# Residue swaps in a nanobody against phenylalanine-4-hydroxylase

The surface covered by the nanobody is a patchwork of loops, helices and a little strand, where aromatic and aliphatic side chains lie among charged ones. It belongs to phenylalanine-4-hydroxylase from the Bacteroidota/Chlorobiota group, and the sequence used may represent a single domain.

Target sequence: MKQQYDKYTADDQEVWRILFNRQIKKMPGAATDEYLAGMKRIKFTAERIPDFDEVNQILKDISGWQLYVVPGLLPNKEFFELMKNRNFCATTWLRKKSQLDYLEEPDMFHDVFGHVPLLTNTDLCNFLVGLSQIALKYIENELAIELVARLYWYTVEFGLIRDKNKLRIYGAGILSSAGETEYSLKSDVPLRIPYNVKEIIRTPYIKDKFQSQYFVIDSFEQLFNSVADIDTCIAEEIKNSLITQ

Starting nanobody: EVQLVESGGGVVQPGGSLRLSCAASGFTFEDSTMYWYRQAAGIERELIASISGDGYPYYADSVKGRFTISRDNSENTMYLQMNSLRAEDTGLYYCVKPKGPGRFYFFGGGQLHWGQGTLVTVSS

Predicted structure:
């Protein structure tokens, strides 16, 4: 599938401009430095919806990744095979003006504004590949895929990072969210728990609310280096589930 | 509780047309992307079309130009207009919705609500 860029209306361009301007002004002091550096390299602007062909030329040169247009949810095997091969799944549709503050499904703003700048970071990219390889190894095991989903949720979508005693955001669901950007860093309601693979795989997530807890990495190097632990922990959980049957 | 009920399946000759419907309840229909999947005998389920809450459609290459997805948010109903039907379009057609808000594009993190399916048979 391809982005049909010429089908974006003037209203679509206005929605992008509003979303971009609201979120980009929050990013200094909130987003991790790696996100900010990636944003400078990709050079998104408020003035136009990004053209995926242009983004892919830049992104491919930096990290070998590209946006891969999908209609929505994919079968698990197809999704993880794409991600293993450095294809980041994205839709091309943009939310309506009535949805500026809340959206149930990921749209292209979430996919592009939230994820693309960090696809310039080598350690995050290698984490995505490693997690995808683990998912493919256990693709027929429903428990394993649920545990992969928890890891993806609490890192790629809702992860926080502590860099030199400063709490910052790298989770795309937080970076693209009108309300959760500030909440994740400043609210007293959620717990902020050190990144730990065993803790994450035992922590279900709640999709329809701001998160009650966030997991905090010390670096993207720590995140990538945890892939070996993830493989081990998932294998143990599969084995334990067979024993307790 | 989420309910998805498909209708409109039947037997049709090659080149013919059918219109499938999915009546939905138990959630805010206009806020959810809706999906059509199909399954031929002995083959894995295939995503063929989707439509966002505000009516933005997507099609698999195998059906693009022949099938049209639409929705009527006032009636909580999704449609699939199938034209120029071929033998390979034979299968069970499912109306599908994600369970809760999704943040990624695979099933493990967000299970799906499936309808029972409606059978489409294309034969002469």
């Amino acid at each position: 599938m391809k982005q049909q860029y010429d089908k974006y209306t003037a209203d679509d361009q206005e929605v992008w401009r509003i979303l971009f301007n609201r979120q980009i002004k929050k990013m200094p002091g909130a987003a991790t430095d790696e996100y900010l550096a990636g944003m400078k390299r990709i050079k998104f602007t408020a003035e136009r919806i990004p053209d995926f062909d242009e983004v892919n030329q830049i992104l491919k040169d930096i990290s070998g990744w590209q946006l891969y247009v999908v209609p929505g949810l994919l079968p698990n095997k197809e999704f993880f095979e794409l991600m293993k091969n450095r294809n980041f799944c994205a839709t091309t549709w943009l939310r309506k003006k009535s949805q500026l503050d809340y959206l149930e499904e990921p749209d292209m703003f979430h996919d592009v504004f939230g994820h693309v700048p960090l696809l310039t970071n080598t350690d995050l990219c290698n984490f995505l590949v490693g997690l995808s390889q683990i998912a493919l190894k256990y693709i027929e095991n429903e428990l394993a895929i649920e545990l992969v989903a928890r890891l993806y949720w609490y890192t790629v979508e809702f992860g926080l990072i502590r860099d030199k005693n400063k709490l910052r955001i790298y989770g795309a669901g937080i970076l693209s969210s009108a309300g959760e950007t500030e909440y994740s860093l400043k609210s007293d309601v959620p717990l902020r728990i050190p990144y730990n693979v065993k803790e994450i795989i035992r922590t279900p997530y709640i999709k329809d609310k701001f998160q009650s807890q966030y997991f905090v990495i010390d670096s993207f190097e720590q995140l990538f280096n945890s892939v070996a632990d993830i493989d081990t922990c998932i294998a143990e959980e599969i084995k334990n589930s067979l024993i307790t049957q | 509780e989420v309910q998805l009920v498909e209708s409109g399946g039947g037997v049709v000759q090659p080149g013919g047309s059918l219109r499938l419907s999915c009546a939905a309840s138990g959630f805010t229909f206009e806020d959810s992307t809706m999906y059509w999947y199909r399954q031929a005998a002995g083959i894995e389920r295939e995503l063929i079309a989707s439509i966002s809450g505000d009516g933005y459609p997507y099609y698999a290459d195998s059906v693009k130009g022949r099938f049209t997805i639409s929705r009527d948010n006032s009636e909580n109903t999704m449609y699939l207009q199938m034209n120029s039907l071929r033998a390979e379009d034979t299968g069970l057609y499912y109306c599908v919705k994600p369970k809760g808000p999704g943040r990624f594009y695979f099933f493990g993190g967000g299970q799906l609500h499936w309808g029972q399916g409606t059978l489409v048979t294309v034969s002469s």

Nothing here is measured: the structures are predicted, and every effect on binding is a computed judgement of the modelled interface. Each round applies swaps to the parent, the best design so far, and is compared with it. CDR1, CDR2 and CDR3 are the binder's variable loops, and numbering is sequential along each chain.

## Round 1: F107->L

Leucine replaces F107 in CDR3. The starting design has no reliable placement on the target, so the ring's partners are unknown. Predicted binding stays about the same, and the swap is dropped. The smaller hydrophobic side chain leaves the placement unresolved.

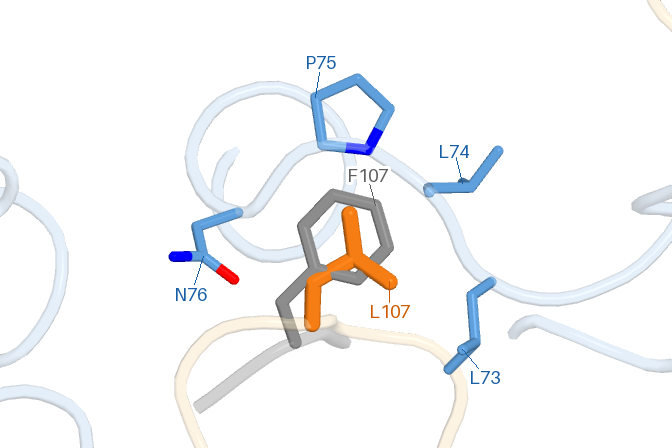
F107->L near target L73, L74, P75 and N76, with the old side chain in gray, the new one in orange and target residues in blue. These views use one predicted model apiece and draw its polar contacts as dashes; the discussion ignores those that don't recur across predictions.

## Round 2: R103->V

R103 in CDR3, also without assignable contacts, becomes valine. The modelled interaction is essentially unchanged, and the parent stays. Trading a long cation for a short, branched side chain does not settle where the binder sits.

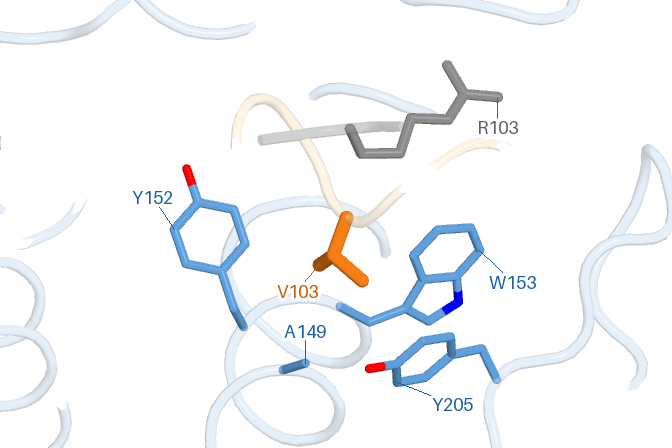
R103->V with target A149, Y152, W153 and Y205, the old binder laid onto the new pose.

## Round 3: G102->R

This swap adds bulk and positive charge at G102 in CDR3, whose neighbours on the target are uncertain. The variant is predicted to bind about as well as the parent and is set aside. It too lacks a dependable pose.

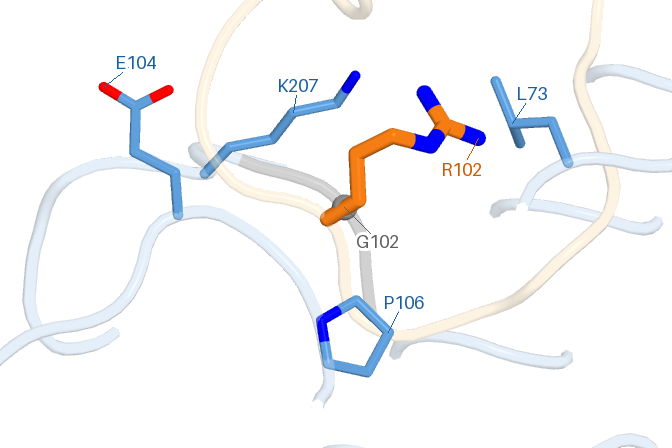
G102->R with target L73, E104, P106 and K207.

## Round 4: F104->Y

Tyrosine adds a hydroxyl to F104, a CDR3 ring with no established partner. The modelled interaction gets weaker, so phenylalanine remains. The position may disfavor a polar group, but neither design is placed well enough to show this.

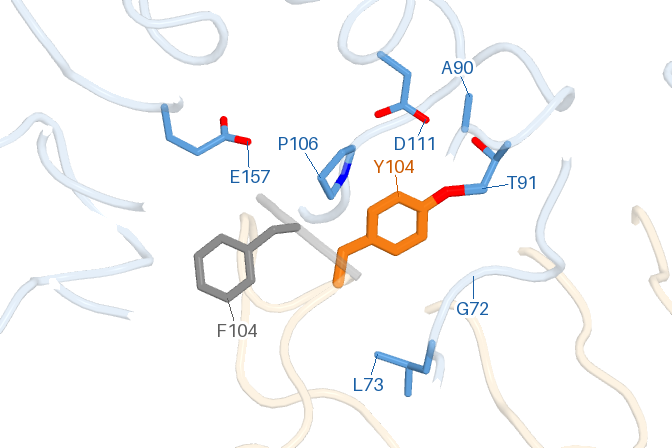
F104->Y with target G72, L73, A90, T91, P106, D111 and E157.

## Round 5: D31->S and Y56->L

D31 in CDR1 becomes serine and Y56 in CDR2 becomes leucine, with no trustworthy contacts for either old residue. The modelled interface improves, and both swaps enter the parent.

The binder now has a defined pose, in which L56 rests against target M1 and S31 grazes target Q99 and E104. Removing an acid near that glutamate may relieve repulsion, and leucine suits a methionine neighbour, but the two contributions cannot be separated.

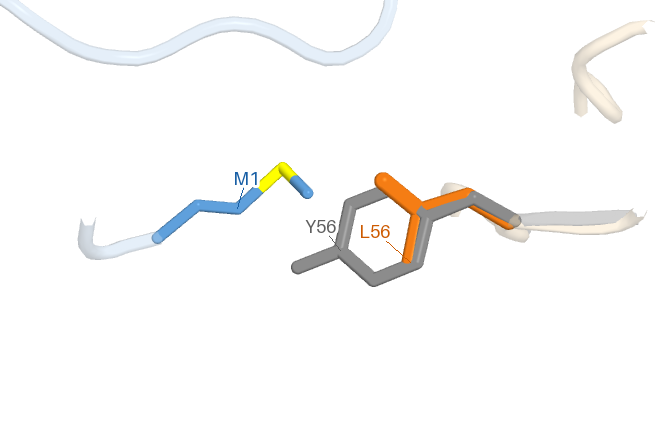
Y56->L beside target M1, with the old binder superimposed on the new pose.

## Round 6: Y35->S and L112->I

Serine replaces Y35 in CDR1, which lies against target L73 and hydrogen-bonds to its backbone. Isoleucine replaces L112 in CDR3, which only brushes the same residue. This design is predicted to bind far worse and is discarded.

Its placement becomes uncertain again. Losing the tyrosine's ring and hydroxyl is the likelier cause, although the conservative swap is not tested alone.

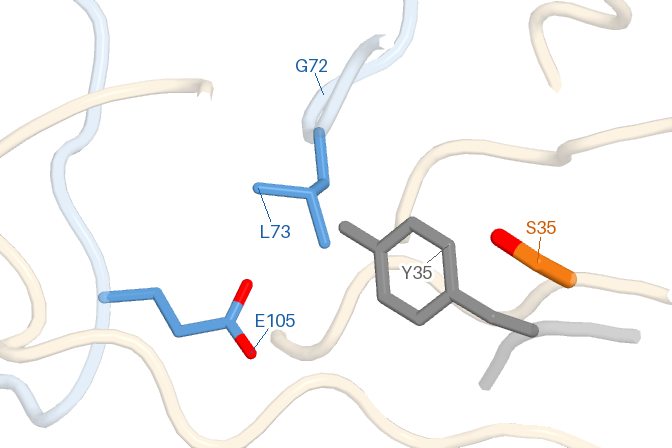
Y35->S with target G72, L73 and E105.

## Round 7: P101->Y and R103->N

In CDR3, P101 sits against target E104, K207 and D208, while R103 lies along target W153, E157 and F158. With tyrosine and asparagine in their places, predicted binding hardly moves, and the parent is retained.

Y101 contacts target E104 and F158 and forms main-chain hydrogen bonds with target E104 and K207. N103 meets target H110 and hydrogen-bonds to target E157. The new contacts may simply offset those given up.

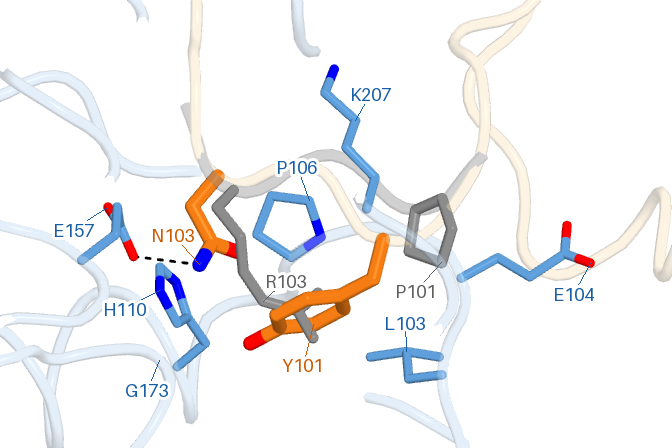
P101->Y and R103->N with target L103, E104, P106, H110, E157, G173 and K207.

## Round 8: F107->I and G108->I

Adjacent CDR3 residues both become isoleucine. In the parent, the backbone of F107 hydrogen-bonds to target N76, and G108 scarcely reaches target I145. The modelled interaction gets much stronger, making this design the parent.

I107 keeps the backbone bond and adds packing against target L73 and L74, while I108 settles onto helical target residues I145, E146 and A149. Branched hydrophobic side chains probably fit these surfaces more closely, though neither swap can be credited alone. The gain comes despite some lost contacts, including binder F104 with target W153 and binder Y105 with target T91.

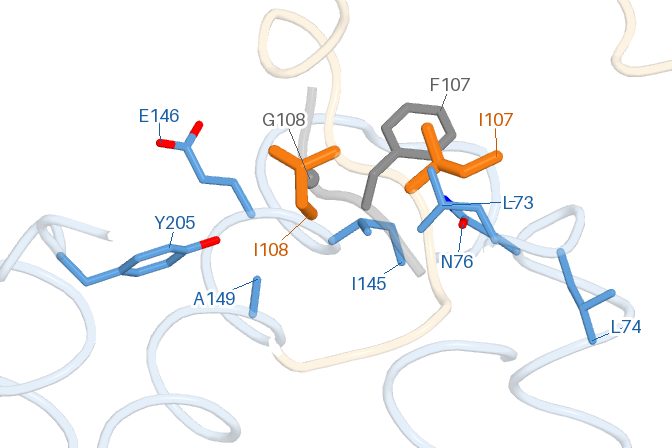
F107->I and G108->I with target L73, L74, N76, I145, E146, A149 and Y205.

## Round 9: L56->Q

Glutamine replaces L56, the CDR2 residue now resting on target M1 and P71. The modelled interface deteriorates sharply, and leucine stays.

Q56 makes only glancing contact with target M1 and Q4. Binder S31 loses its hydrogen bond to target Q99, and target P71 loses both a hydrogen bond from binder T33 and packing from binder S52. A nonpolar side chain here appears to help seat CDR1 as well as CDR2.

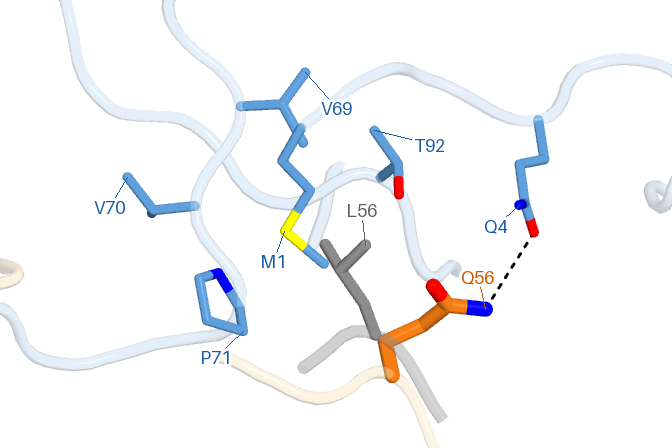
L56->Q with target M1, Q4, V69, V70, P71 and T92.

## Round 10: F104->G and Y105->R

In CDR3, glycine replaces F104, which contacts target A149 and Y152. Arginine replaces Y105, which nestles among target V70, G72, F79, C89 and P106, hydrogen-bonds to target D111 and pairs its backbone with that of target L74. Predicted binding is far worse, so neither swap is kept.

G104 makes little contact. R105 retains much of the tyrosine's neighbourhood, forms a salt bridge with target D111 and hydrogen-bonds to target T91 and the P106 backbone. These polar bonds apparently cannot make up for the missing rings, although added flexibility from glycine may also contribute.

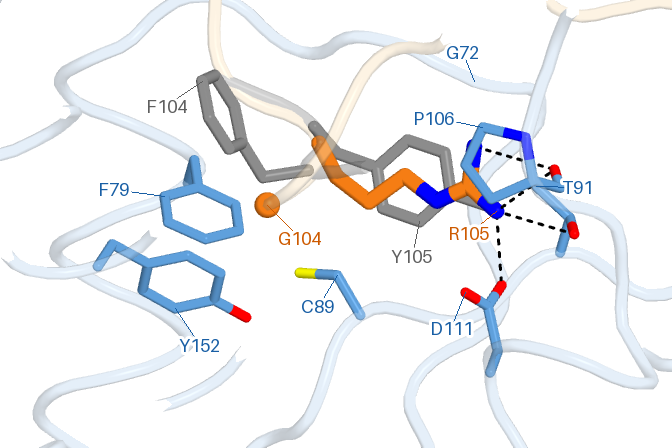
F104->G and Y105->R with target G72, F79, C89, T91, P106, D111 and Y152.

## Round 11: F106->Y and I108->K

Tyrosine replaces CDR3 residue F106, which is surrounded by target F79, F80, I145, A149 and Y152. Lysine replaces I108, which covers target I145, E146 and A149. The modelled interaction becomes much weaker, and the parent stands.

Neither new residue holds a persistent contact, and binder E44 ends up near the like-charged target E142. This largely hydrophobic patch probably accommodates a hydroxyl or a charge poorly, but either swap could be responsible.

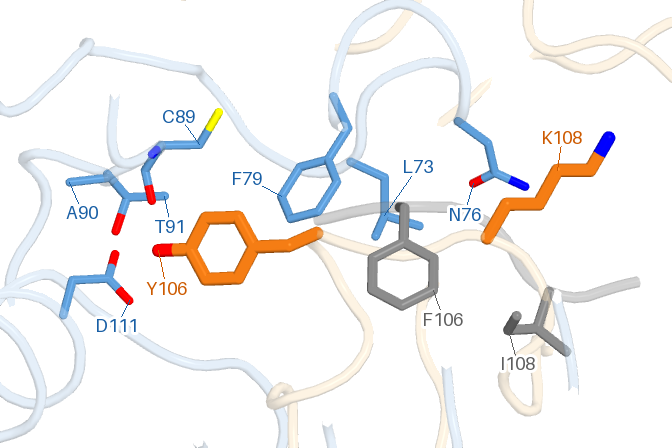
F106->Y and I108->K with target L73, N76, F79, C89, A90, T91 and D111.

## Round 12: F27->E

F27 in CDR1, which only skims target E104, becomes glutamate. The variant is predicted to bind far worse and is not carried forward.

E27 has no lasting target contact, and binder S52, Y58 and P98 lose their packing on target P71, P75 and L73, respectively. The old ring's marginal contact does not explain so large an effect. It may support the fold of CDR1, or the new acid may be repelled by target E104.

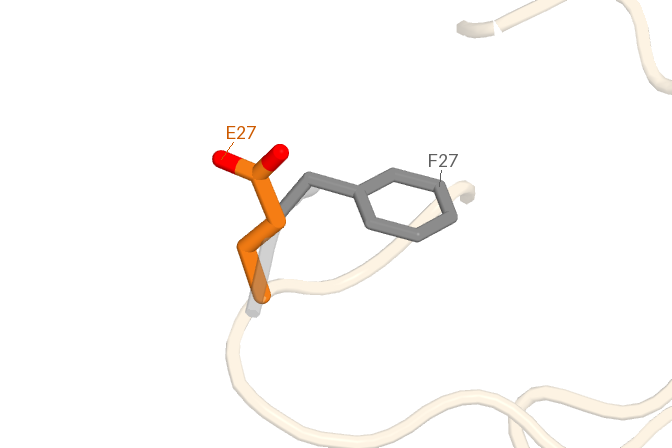
F27->E with the old binder laid onto the new pose and no target residue near enough to draw.

## Round 13: S31->P and Y105->V

Proline replaces S31 in CDR1, which touches target W93 and hydrogen-bonds to target Q99. Valine replaces Y105 in CDR3, whose ring reaches target V70, F79, C89 and D111, among others. The modelled interface deteriorates greatly, leaving the parent in place.

P31 lacks the serine's hydrogen bond. V105 keeps the backbone bond to target L74 but packs only against target F79. Valine seems too short to fill the pocket, though proline may share the blame.

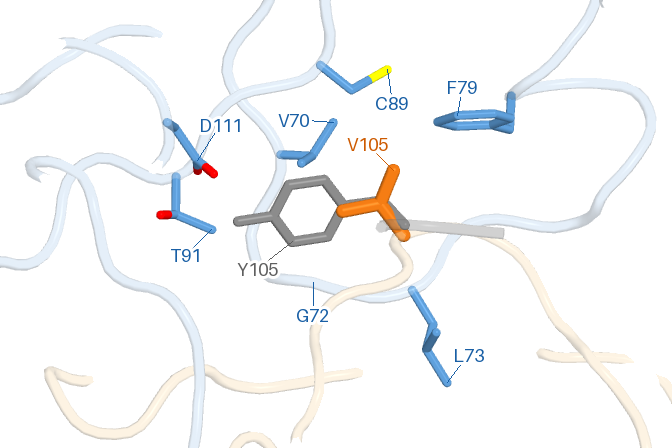
Y105->V with target V70, G72, L73, F79, C89, T91 and D111.

## Round 14: Y35->F and I107->M

Phenylalanine removes the hydroxyl that links CDR1 residue Y35 to the backbone of target L73. Methionine replaces I107 in CDR3, which leans on target L73 and L74. Together they make the modelled interaction far weaker, and both are dropped.

F35 still lies against target L73, and M107 keeps the isoleucine's contacts while also reaching target P75. However, the hydrogen bond at position 35 disappears, as does the salt bridge from binder K97 to target E104. Like round 6, this suggests that the hydroxyl matters, though neither round isolates it.

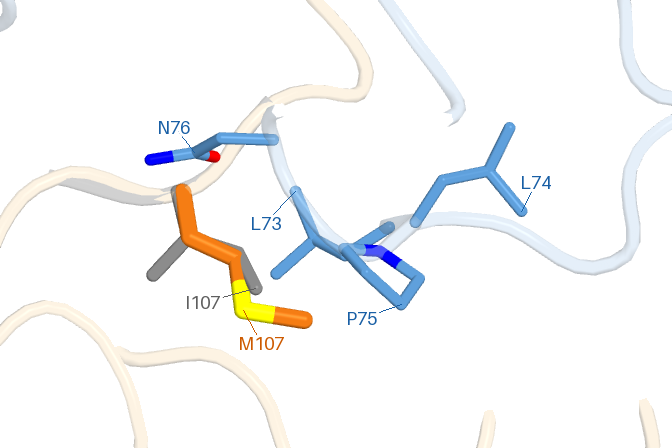
I107->M with target L73, L74, P75 and N76.

## Round 15: L56->Y and Y105->N

L56 in CDR2, in contact with target M1 and P71, reverts to tyrosine. Y105 in CDR3, which fills its pocket as far as target P106 and D111, becomes asparagine. The result is predicted to bind much worse, and the parent is unchanged.

Y56 contacts target M1, K2 and V69 and bonds to the K2 backbone, but leaves target P71. N105 bonds to the backbone of target C89 without reaching target P106 or D111. An underfilled pocket is a plausible cause, and undoing a swap from round 5 may add to it.

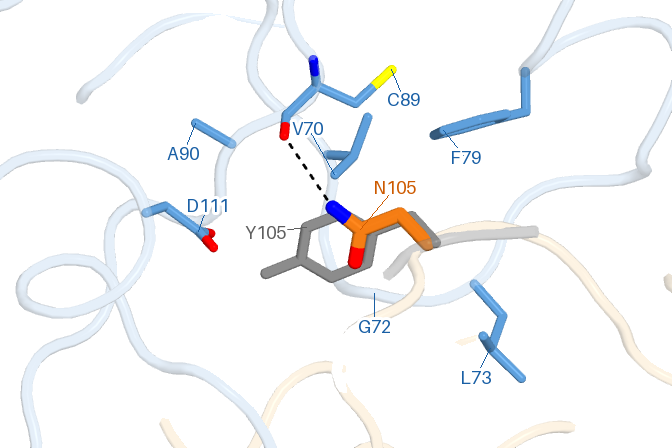
Y105->N with target V70, G72, L73, F79, C89, A90 and D111.

## Round 16: G53->P

Proline replaces G53, a CDR2 residue with no consistent target contact. The design is predicted to bind better, and the swap is kept.

P53 lies against target W93. Elsewhere, binder Y105 gains contact with target L73, while binder P101 loses target Y102. Proline likely offers the tryptophan a nonpolar face and may also stiffen the loop.

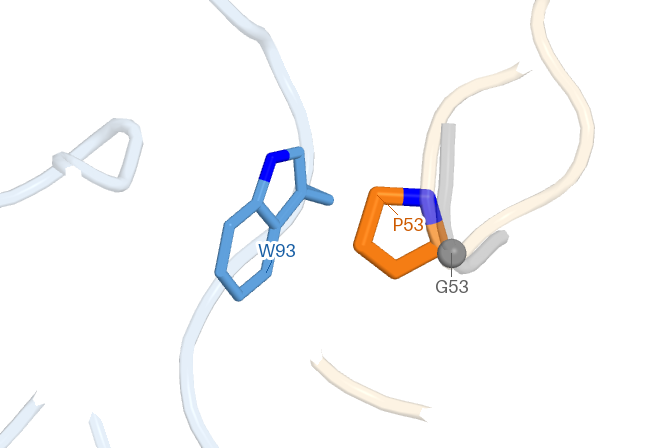
G53->P beside target W93.

## The design with D31->S, G53->P, Y56->L, F107->I and G108->I

The round 16 design is the best overall. It is predicted to bind far better than the starting nanobody, and its interface is modelled with confidence.

Final nanobody: EVQLVESGGGVVQPGGSLRLSCAASGFTFESSTMYWYRQAAGIERELIASISPDGLPYYADSVKGRFTISRDNSENTMYLQMNSLRAEDTGLYYCVKPKGPGRFYFIIGGQLHWGQGTLVTVSS

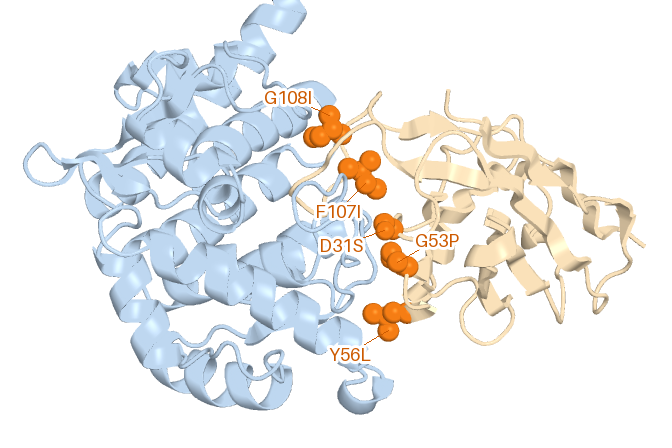
The whole final complex, with the target in pale blue, the binder in pale orange and side chains that differ from the start as orange spheres.

## What this target wants from a binder

The predictions favor an aromatic and aliphatic stretch in CDR3. Binder F104, F106 and I108 cover the helical surface around target I145, A149 and Y152, and binder I107 lies on target L73 and L74. Position 105 appears to need a large ring with a polar tip, able to fill the pocket beside target F79 and bond to target D111.

In the other loops, the models favor compact nonpolar side chains, with P53 on target W93 and L56 on target M1 and P71. They also favor keeping the hydrogen bonds from S31 to target Q99 and from Y35 to the backbone of target L73. Binder positions 101 and 103 seem more tolerant, at least of the swaps tried.

The clearest swaps to avoid are L56->Q and F27->E, each of which greatly weakens predicted binding by itself. Paired swaps argue less directly against removing the rings at 104 and 105, adding polarity at 106 and 108, or losing the hydroxyl at 35. In these models, new polar bonds seldom compensate for lost hydrophobic packing.